User: How does a small helical protein grip a surface that mixes acidic side chains, aromatic rings and patches of hydrocarbon? The target is a cyclophilin-like domain-containing protein from Actinomycetes, and the binder has 66 residues.

Target sequence: MTATTHHGLVGLALTLALTACTAAPDPTGPPTMTPPPAEQTPTVAPSPSGTPGPAAPTGETAVLVSIGSTTLQGRLWDNPAARDLAARLPLTLTFGDYNAVEKTARLDPPLTMAGMPAGDDPNPGEIGLYAPSSVLVLYYGDVGYWNGIARLGSFDISGTELLAEGPQDVTVSIARADG

Starting binder: DRDEFIRRLLREVREEFRRELARNPELQVPPHDDEERERRQEAQRLYKRLYREIRRRLEREARRAA

The predicted pose of the binder on its target:
Amino acid sequence: MTATTHHGLVGLALTLALTACTAAPDPTGPPTMTPPPAEQTPTVAPSPSGTPGPAAPTGETAVLVSIGSTTLQGRLWDNPAARDLAARLPLTLTFGDYNAVEKTARLDPPLTMAGMPAGDDPNPGEIGLYAPSSVLVLYYGDVGYWNGIARLGSFDISGTELLAEGPQDVTVSIARADG
Amino acid sequence: DRDEFIRRLLREVREEFRRELARNPELQVPPHDDEERERRQEAQRLYKRLYREIRRRLEREARRAA
Repeated sequence: MTATTHHGLVGLALTLALTACTAAPDPTGPPTMTPPPAEQTPTVAPSPSGTPGPAAPTGETAVLVSIGSTTLQGRLWDNPAARDLAARLPLTLTFGDYNAVEKTARLDPPLTMAGMPAGDDPNPGEIGLYAPSSVLVLYYGDVGYWNGIARLGSFDISGTELLAEGPQDVTVSIARADG
Repeated sequence: DRDEFIRRLLREVREEFRRELARNPELQVPPHDDEERERRQEAQRLYKRLYREIRRRLEREARRAA
């Protein structure tokens, strides 16, 4: 009862589709009615007048990064993962030390990685994501390039010394800087 | 100033650390790889030693320049 022979009939329909791409039908009978009654000349579109909105011009988000009792200035950059994080602020997480070069905290749900590079080489003083483990990262040492790293923003470089010489576990809060 | 000191420190540590990793490539393990704990800890000890040694040297240089 398997209709394998009917797959061959579907193949015949593909042959007829090749004629549909041509705009030159060849009728053998009476002339075909001409296409649409309105032939339009190209219209010159007016130049757009820019109406400025009250939008953020850079797309970066100024933040305050509190590491323990110390508050630092920082920012989240204008990329898809960083914007996803910015939309979740304020947040407070316990960060633990990893490899003496970064502090990490689990982030749930994971940030979007759509539109992000496959990997990156972060610098000390940057905020990042390691997507395979879904951890938010504060970099304070040298990590190198790895697939799965997304660079999201930065904090004042004095934070690297604070992280390197501070406790292994530290509470970090990130909030928008309202000015 | 302090920020310039920190930037110089981090640059010099990065340079020396990357030289040591080039000489010991087994210490270049992926982030968060649980099967490579011992090599990660060895790389961690290396980074910490370089950071402390270079910081002490730069602090001595800063005192002599003052």

Expert: It has to cover the nonpolar patches while giving nearby polar groups partners to replace the water they lose. This binder brings two helices and a connecting loop to the task. Every structure and outcome here comes from a prediction model's assessment of the interface, with nothing measured in a lab.

User: What do Arg14Lys and Phe17Tyr do in the binder's first helix?

Expert: Computed binding is essentially unchanged. Arg14 hydrogen-bonds to the target's Asn123 and forms a salt bridge with Asp142, whereas lysine only rests against Asp142. Tyr17 meets that aspartate more fully than phenylalanine does, perhaps compensating. Elsewhere, binder His32 loses its hydrogen bond to target Glu102. The starting design stays.

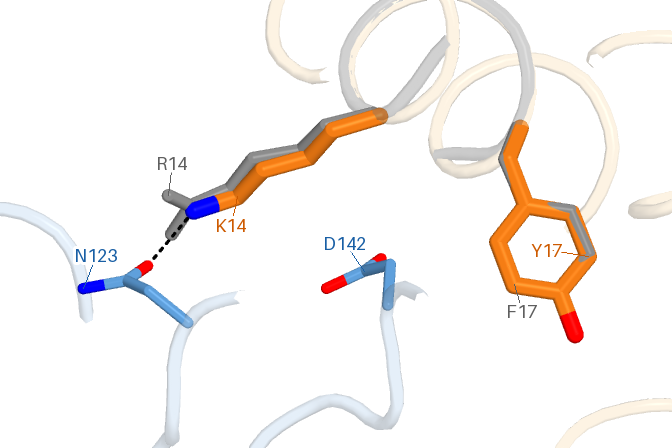
Arg14Lys and Phe17Tyr near Asn123 and Asp142, with old side chains in gray, new ones in orange and target residues in blue. Throughout, dashed lines are the polar contacts of just the one model drawn; some don't hold up in repeat predictions, and the text doesn't count them.

User: And Leu10Tyr with Pro31Trp?

Expert: Predicted affinity is far lower, and the model cannot place the binder reliably. Leu10, in the first helix, normally nestles against the target's Pro124, Ile157 and Thr160, while Pro31, in the loop, lies against Tyr130 and Trp146. Either larger ring could crowd its site.

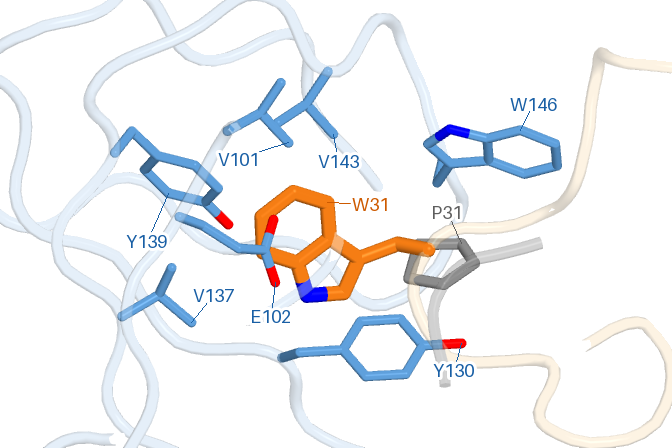
Pro31Trp laid onto the earlier pose, near target Tyr130, Val143 and Trp146.

User: What about Leu10Phe, Ala22Arg and Gln28Arg?

Expert: Computed binding drops sharply, again without a trustworthy pose. Ala22 has no lasting target contact and Gln28 only grazes the target's Trp146, so Leu10 has the most to lose. Phenylalanine may be the wrong shape despite being hydrophobic, though this variant cannot isolate it.

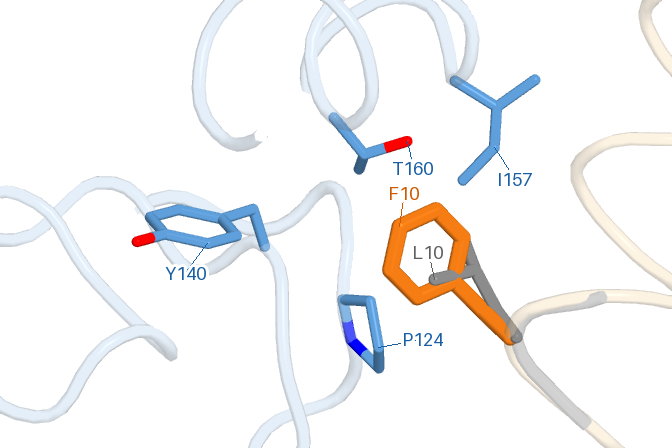
Leu10Phe beside target Pro124, Tyr140, Ile157 and Thr160.

User: Suppose the substitutions are Arg18Asn and Gln44Leu.

Expert: The modelled interaction gets much weaker, leaving the binder's position uncertain. Arg18, in the first helix, forms salt bridges with the target's Asp121 and Asp142, which neutral asparagine cannot do. Gln44, in the second helix, sits against Asn99 and Ala100, where a polar amide may suit better than leucine.

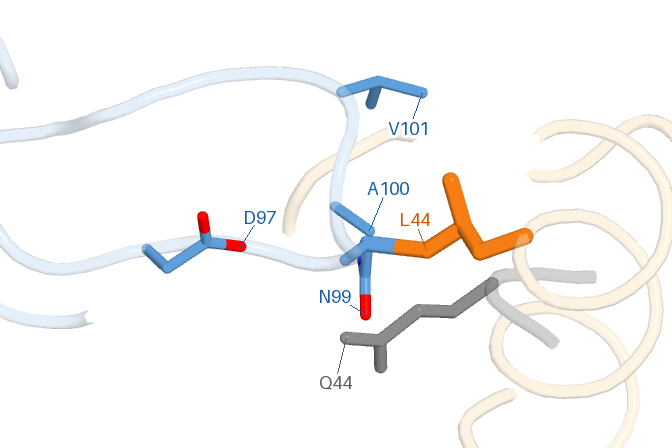
Gln44Leu near target Asp97, Asn99, Ala100 and Val101.

User: How does Ala22Glu fare with Gln28Arg?

Expert: This variant is predicted to bind more tightly and becomes the best design so far. Where glutamine only brushes the target's Trp146, Arg28 lies against it and hydrogen-bonds to the backbone of Tyr145. Arginine's long chain and flat, charged tip suit an aromatic neighbor. That is the likelier source of the gain, although Glu22, with no lasting target contact, could help indirectly. Both carry forward.

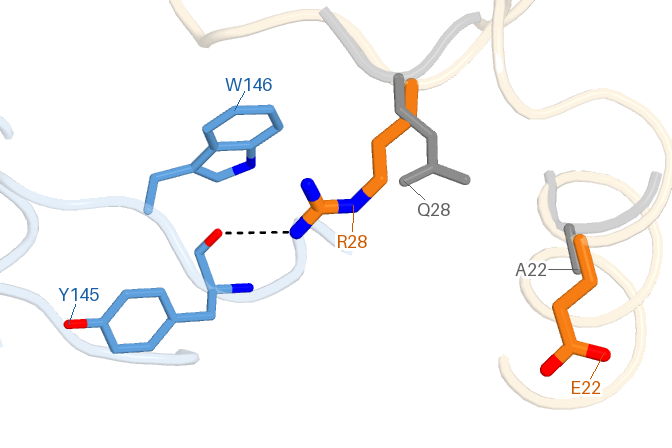
Gln28Arg and Ala22Glu, shown with target Tyr145 and Trp146.

User: On that background, what do Gln44Leu and Arg55Asn do?

Expert: Predicted affinity is much lower, and no dependable pose emerges. Asparagine removes the charge that pairs Arg55, in the second helix, with the target's Glu165. Leucine at 44 now appears in two large losses, but each also removes a salt-bridging arginine, so its own effect is unclear.

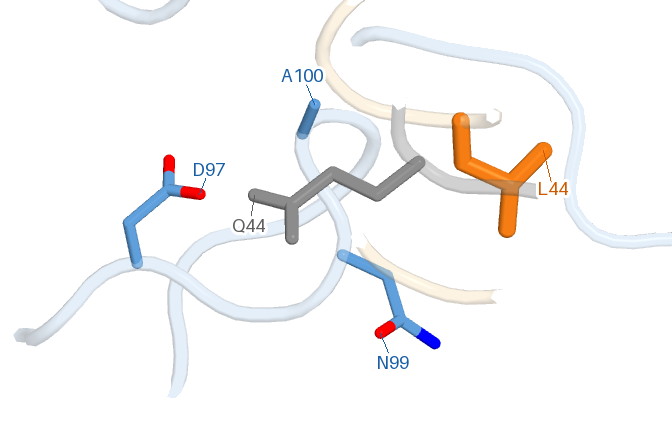
Gln44Leu laid onto the earlier pose, beside target Asp97, Asn99 and Ala100.

User: What happens with Ile6Leu, Arg39Pro and Glu42Gln?

Expert: Computed binding goes up, making this the best design so far, with all three retained. Leu6, in the first helix, keeps isoleucine's contacts with the target's Ile157 and Glu161 but leaves Ser158. Positions 39 and 42, in the second helix, have no persistent target contact before or after, and binder Arg40 loses a hydrogen bond to target Tyr98. These contacts don't explain the gain.

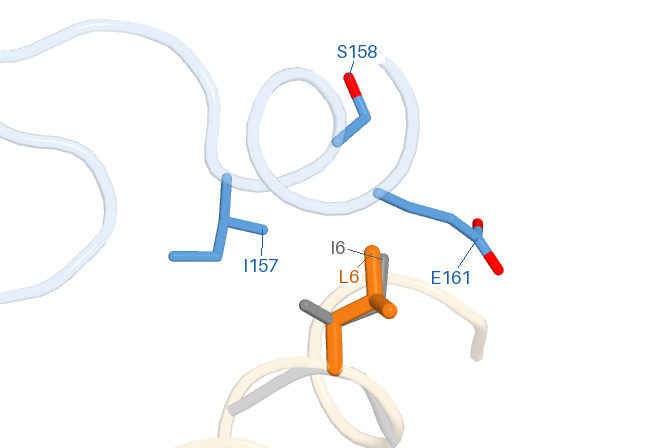
Ile6Leu beside target Ile157, Ser158 and Glu161.

User: And Phe17Leu with Leu21Arg, both in the first helix?

Expert: The modelled interaction gets weaker. Unlike leucine, Arg21 reaches the target's Asp142, making a salt bridge and a backbone hydrogen bond. However, Leu17 hardly reaches that aspartate, which Phe17 now lies against, and binder Tyr47 loses hold of it too. The new salt bridge may come at the expense of these aromatic contacts, and added hydrogen bonds from binder His32 and Arg40 do not rescue the variant.

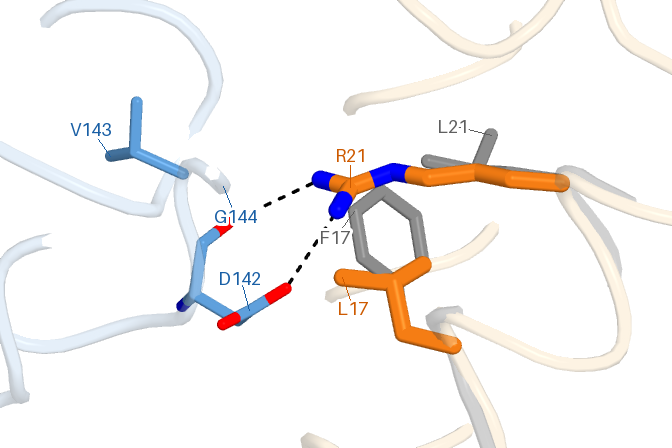
Leu21Arg and Phe17Leu near target Asp142, Val143 and Gly144.

User: What about Glu22Phe and Tyr47Arg?

Expert: Computed binding goes down steeply. Tyr47, in the second helix, covers the target's Val101, Gly141 and Asp142 and hydrogen-bonds to the Asp142 backbone. Arginine trades all that for a hydrogen bond to the Val143 backbone. The pose shifts, and binder Arg28 leaves target Tyr145 and Trp146. Since position 22 still makes no lasting contact, losing the broad tyrosine ring is the more plausible cause.

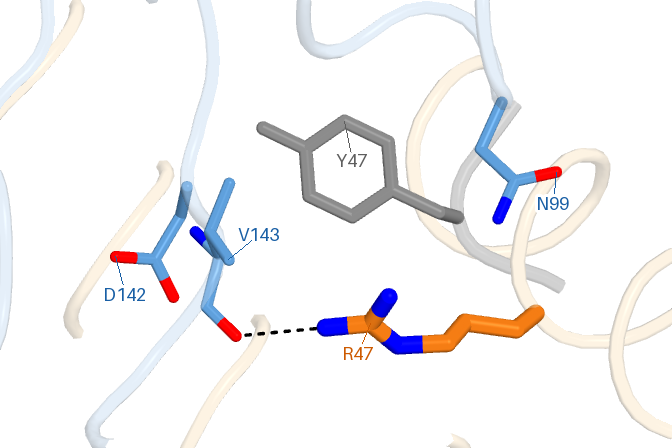
Tyr47Arg with target Asn99, Asp142 and Val143, the old binder laid onto the new pose.

User: In the loop, what do Pro25Met and Pro31Phe do?

Expert: The variant is predicted to bind far more weakly, with no reliable placement. Pro25 has no regular target contact, but Pro31 fits against the target's Tyr130 and Trp146. As with tryptophan earlier, a large ring may not fit there. Removing two prolines could also loosen the loop.

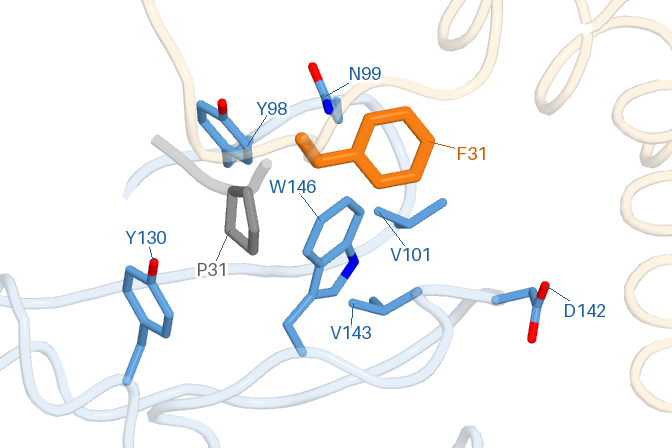
Pro31Phe laid onto the earlier pose, near target Tyr130, Val143 and Trp146.

User: How about Arg14Val, Arg28Leu and Arg55Thr?

Expert: Predicted affinity falls a long way, and the pose is unresolved. In the best design so far, Arg14 bonds to the target's Asn123, Asp142 and Pro122 backbone, Arg28 engages Tyr145 and Trp146, and Arg55 pairs with Glu161 and Glu165. The shorter, neutral replacements probably cannot serve this acidic surface, though their individual costs are unknown.

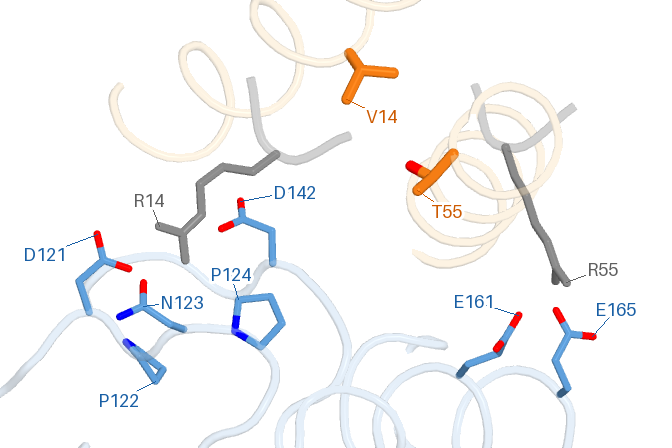
Arg14Val and Arg55Thr laid onto the earlier pose, with target Asn123, Asp142, Glu161 and Glu165.

User: And Leu10Gln, Arg28His and Arg55Ala?

Expert: The modelled interaction is much weaker, with no credible pose to inspect. Glutamine would put a polar amide against the target's nonpolar Pro124 and Ile157, histidine has less reach toward Tyr145, and alanine cannot pair with the glutamates. Any of these could contribute.

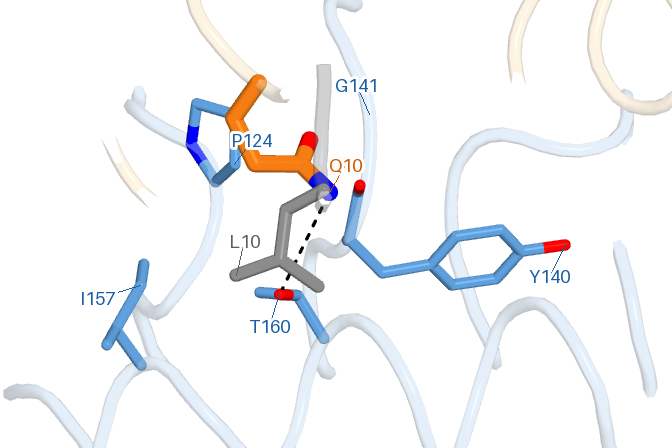
Leu10Gln among target Pro124, Tyr140, Ile157 and Thr160.

User: What do Leu10Val and His32Ile do?

Expert: Computed binding goes down by a wide margin. Val10 still touches the target's Pro124 but loses Ile157 and Thr160, while binder Phe17 and Tyr47 stop resting against target Asp142. In the loop, Ile32 preserves histidine's backbone hydrogen bond to Tyr98 and its contacts with Tyr98, Thr104 and Tyr130, but cannot hydrogen-bond to Glu102. That bond also vanishes in the Arg14Lys variant at no net cost, which casts more suspicion on valine.

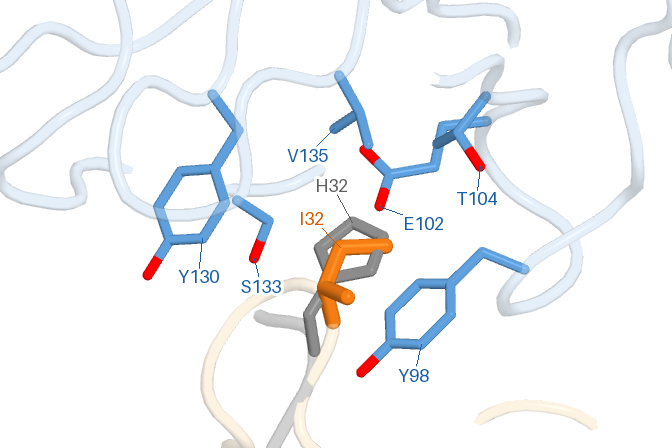
His32Ile among target Tyr98, Glu102, Thr104 and Tyr130.

User: What if Leu10Val comes with Arg40Trp?

Expert: Predicted affinity is again far lower. Trp40, in the second helix, touches the target's Tyr98 and Asn99 just as arginine does, while Val10 once more reaches only Pro124. Binder Arg14 exchanges its bond to the target's Pro122 backbone for a salt bridge with Asp121. The repeated pattern suggests valine is too short to span leucine's site, although it never appears alone.

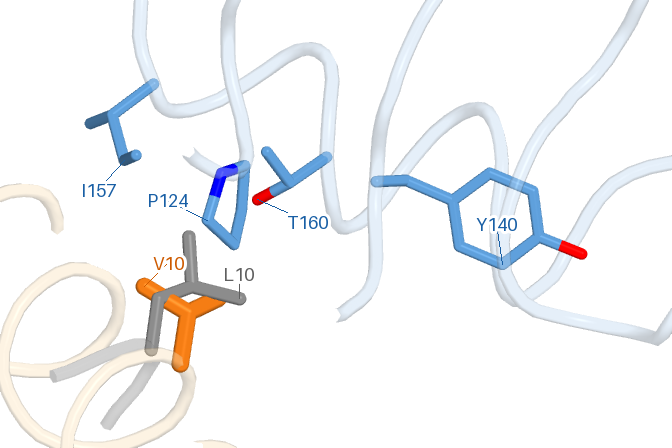
Leu10Val beside target Pro124, Tyr140, Ile157 and Thr160.

User: And Arg14Asn with Arg28Val?

Expert: This variant is predicted to bind much more weakly. Asn14 still touches the target's Asp142 but loses arginine's salt bridge and hydrogen bonds. Val28 keeps contact with Trp146 but cannot bond to Tyr145. Binder Arg18 also loses its pairing with target Asp121. Since lysine at 14 is tolerated alongside Tyr17, length and positive charge may matter more there than any particular bond.

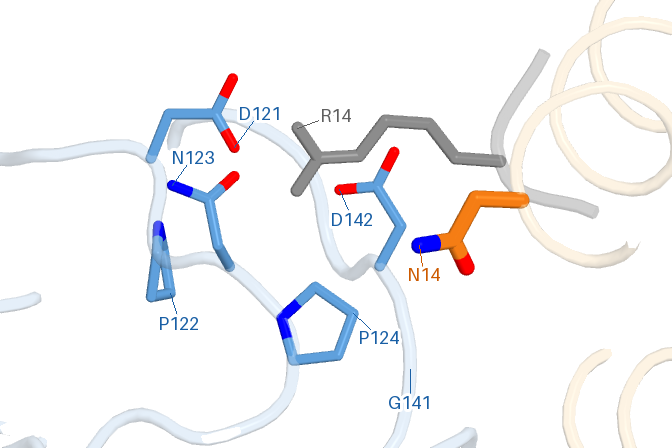
Arg14Asn near target Asp121, Pro122, Asn123 and Asp142.

User: Which design comes out best overall?

Expert: The one carrying Ile6Leu, Ala22Glu, Gln28Arg, Arg39Pro and Glu42Gln. Its predicted affinity is far higher than the starting binder's, and its interface is modelled with confidence.

Final binder: DRDEFLRRLLREVREEFRRELERNPELRVPPHDDEEREPRQQAQRLYKRLYREIRRRLEREARRAA

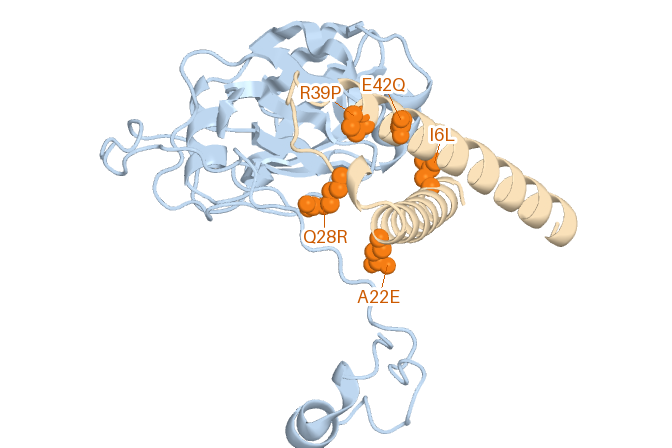
The final complex, with the target in pale blue, the binder in pale orange and the side chains that differ from the start as orange spheres.

User: So what does this target want from a binder?

Expert: The predictions favor hydrophobic side chains that fit closely, flanked by long, positively charged ones, though the grouped substitutions make each position's role an inference.

In the binder's first helix, they favor Leu10 against the target's Pro124, Ile157 and Thr160, with Leu6 also on Ile157. Arg14 and Arg18 serve the acidic region around Asp121 and Asp142, with an aromatic ring at 17. In the binder's loop, they favor Arg28 reaching Tyr145 and Trp146, compact Pro31 against Tyr130 and Trp146, and His32 beside Tyr98 and Glu102. In its second helix, they favor Gln44 by Asn99, Tyr47 over Val101, Gly141 and Asp142, and Arg55 paired with Glu161 and Glu165.

They argue against aromatic, polar or shorter residues at 10, large rings at 31, neutral replacements for the arginines at 14, 18, 28 and 55, and giving up the aromatic contacts at 17 or 47 for extra positive charge.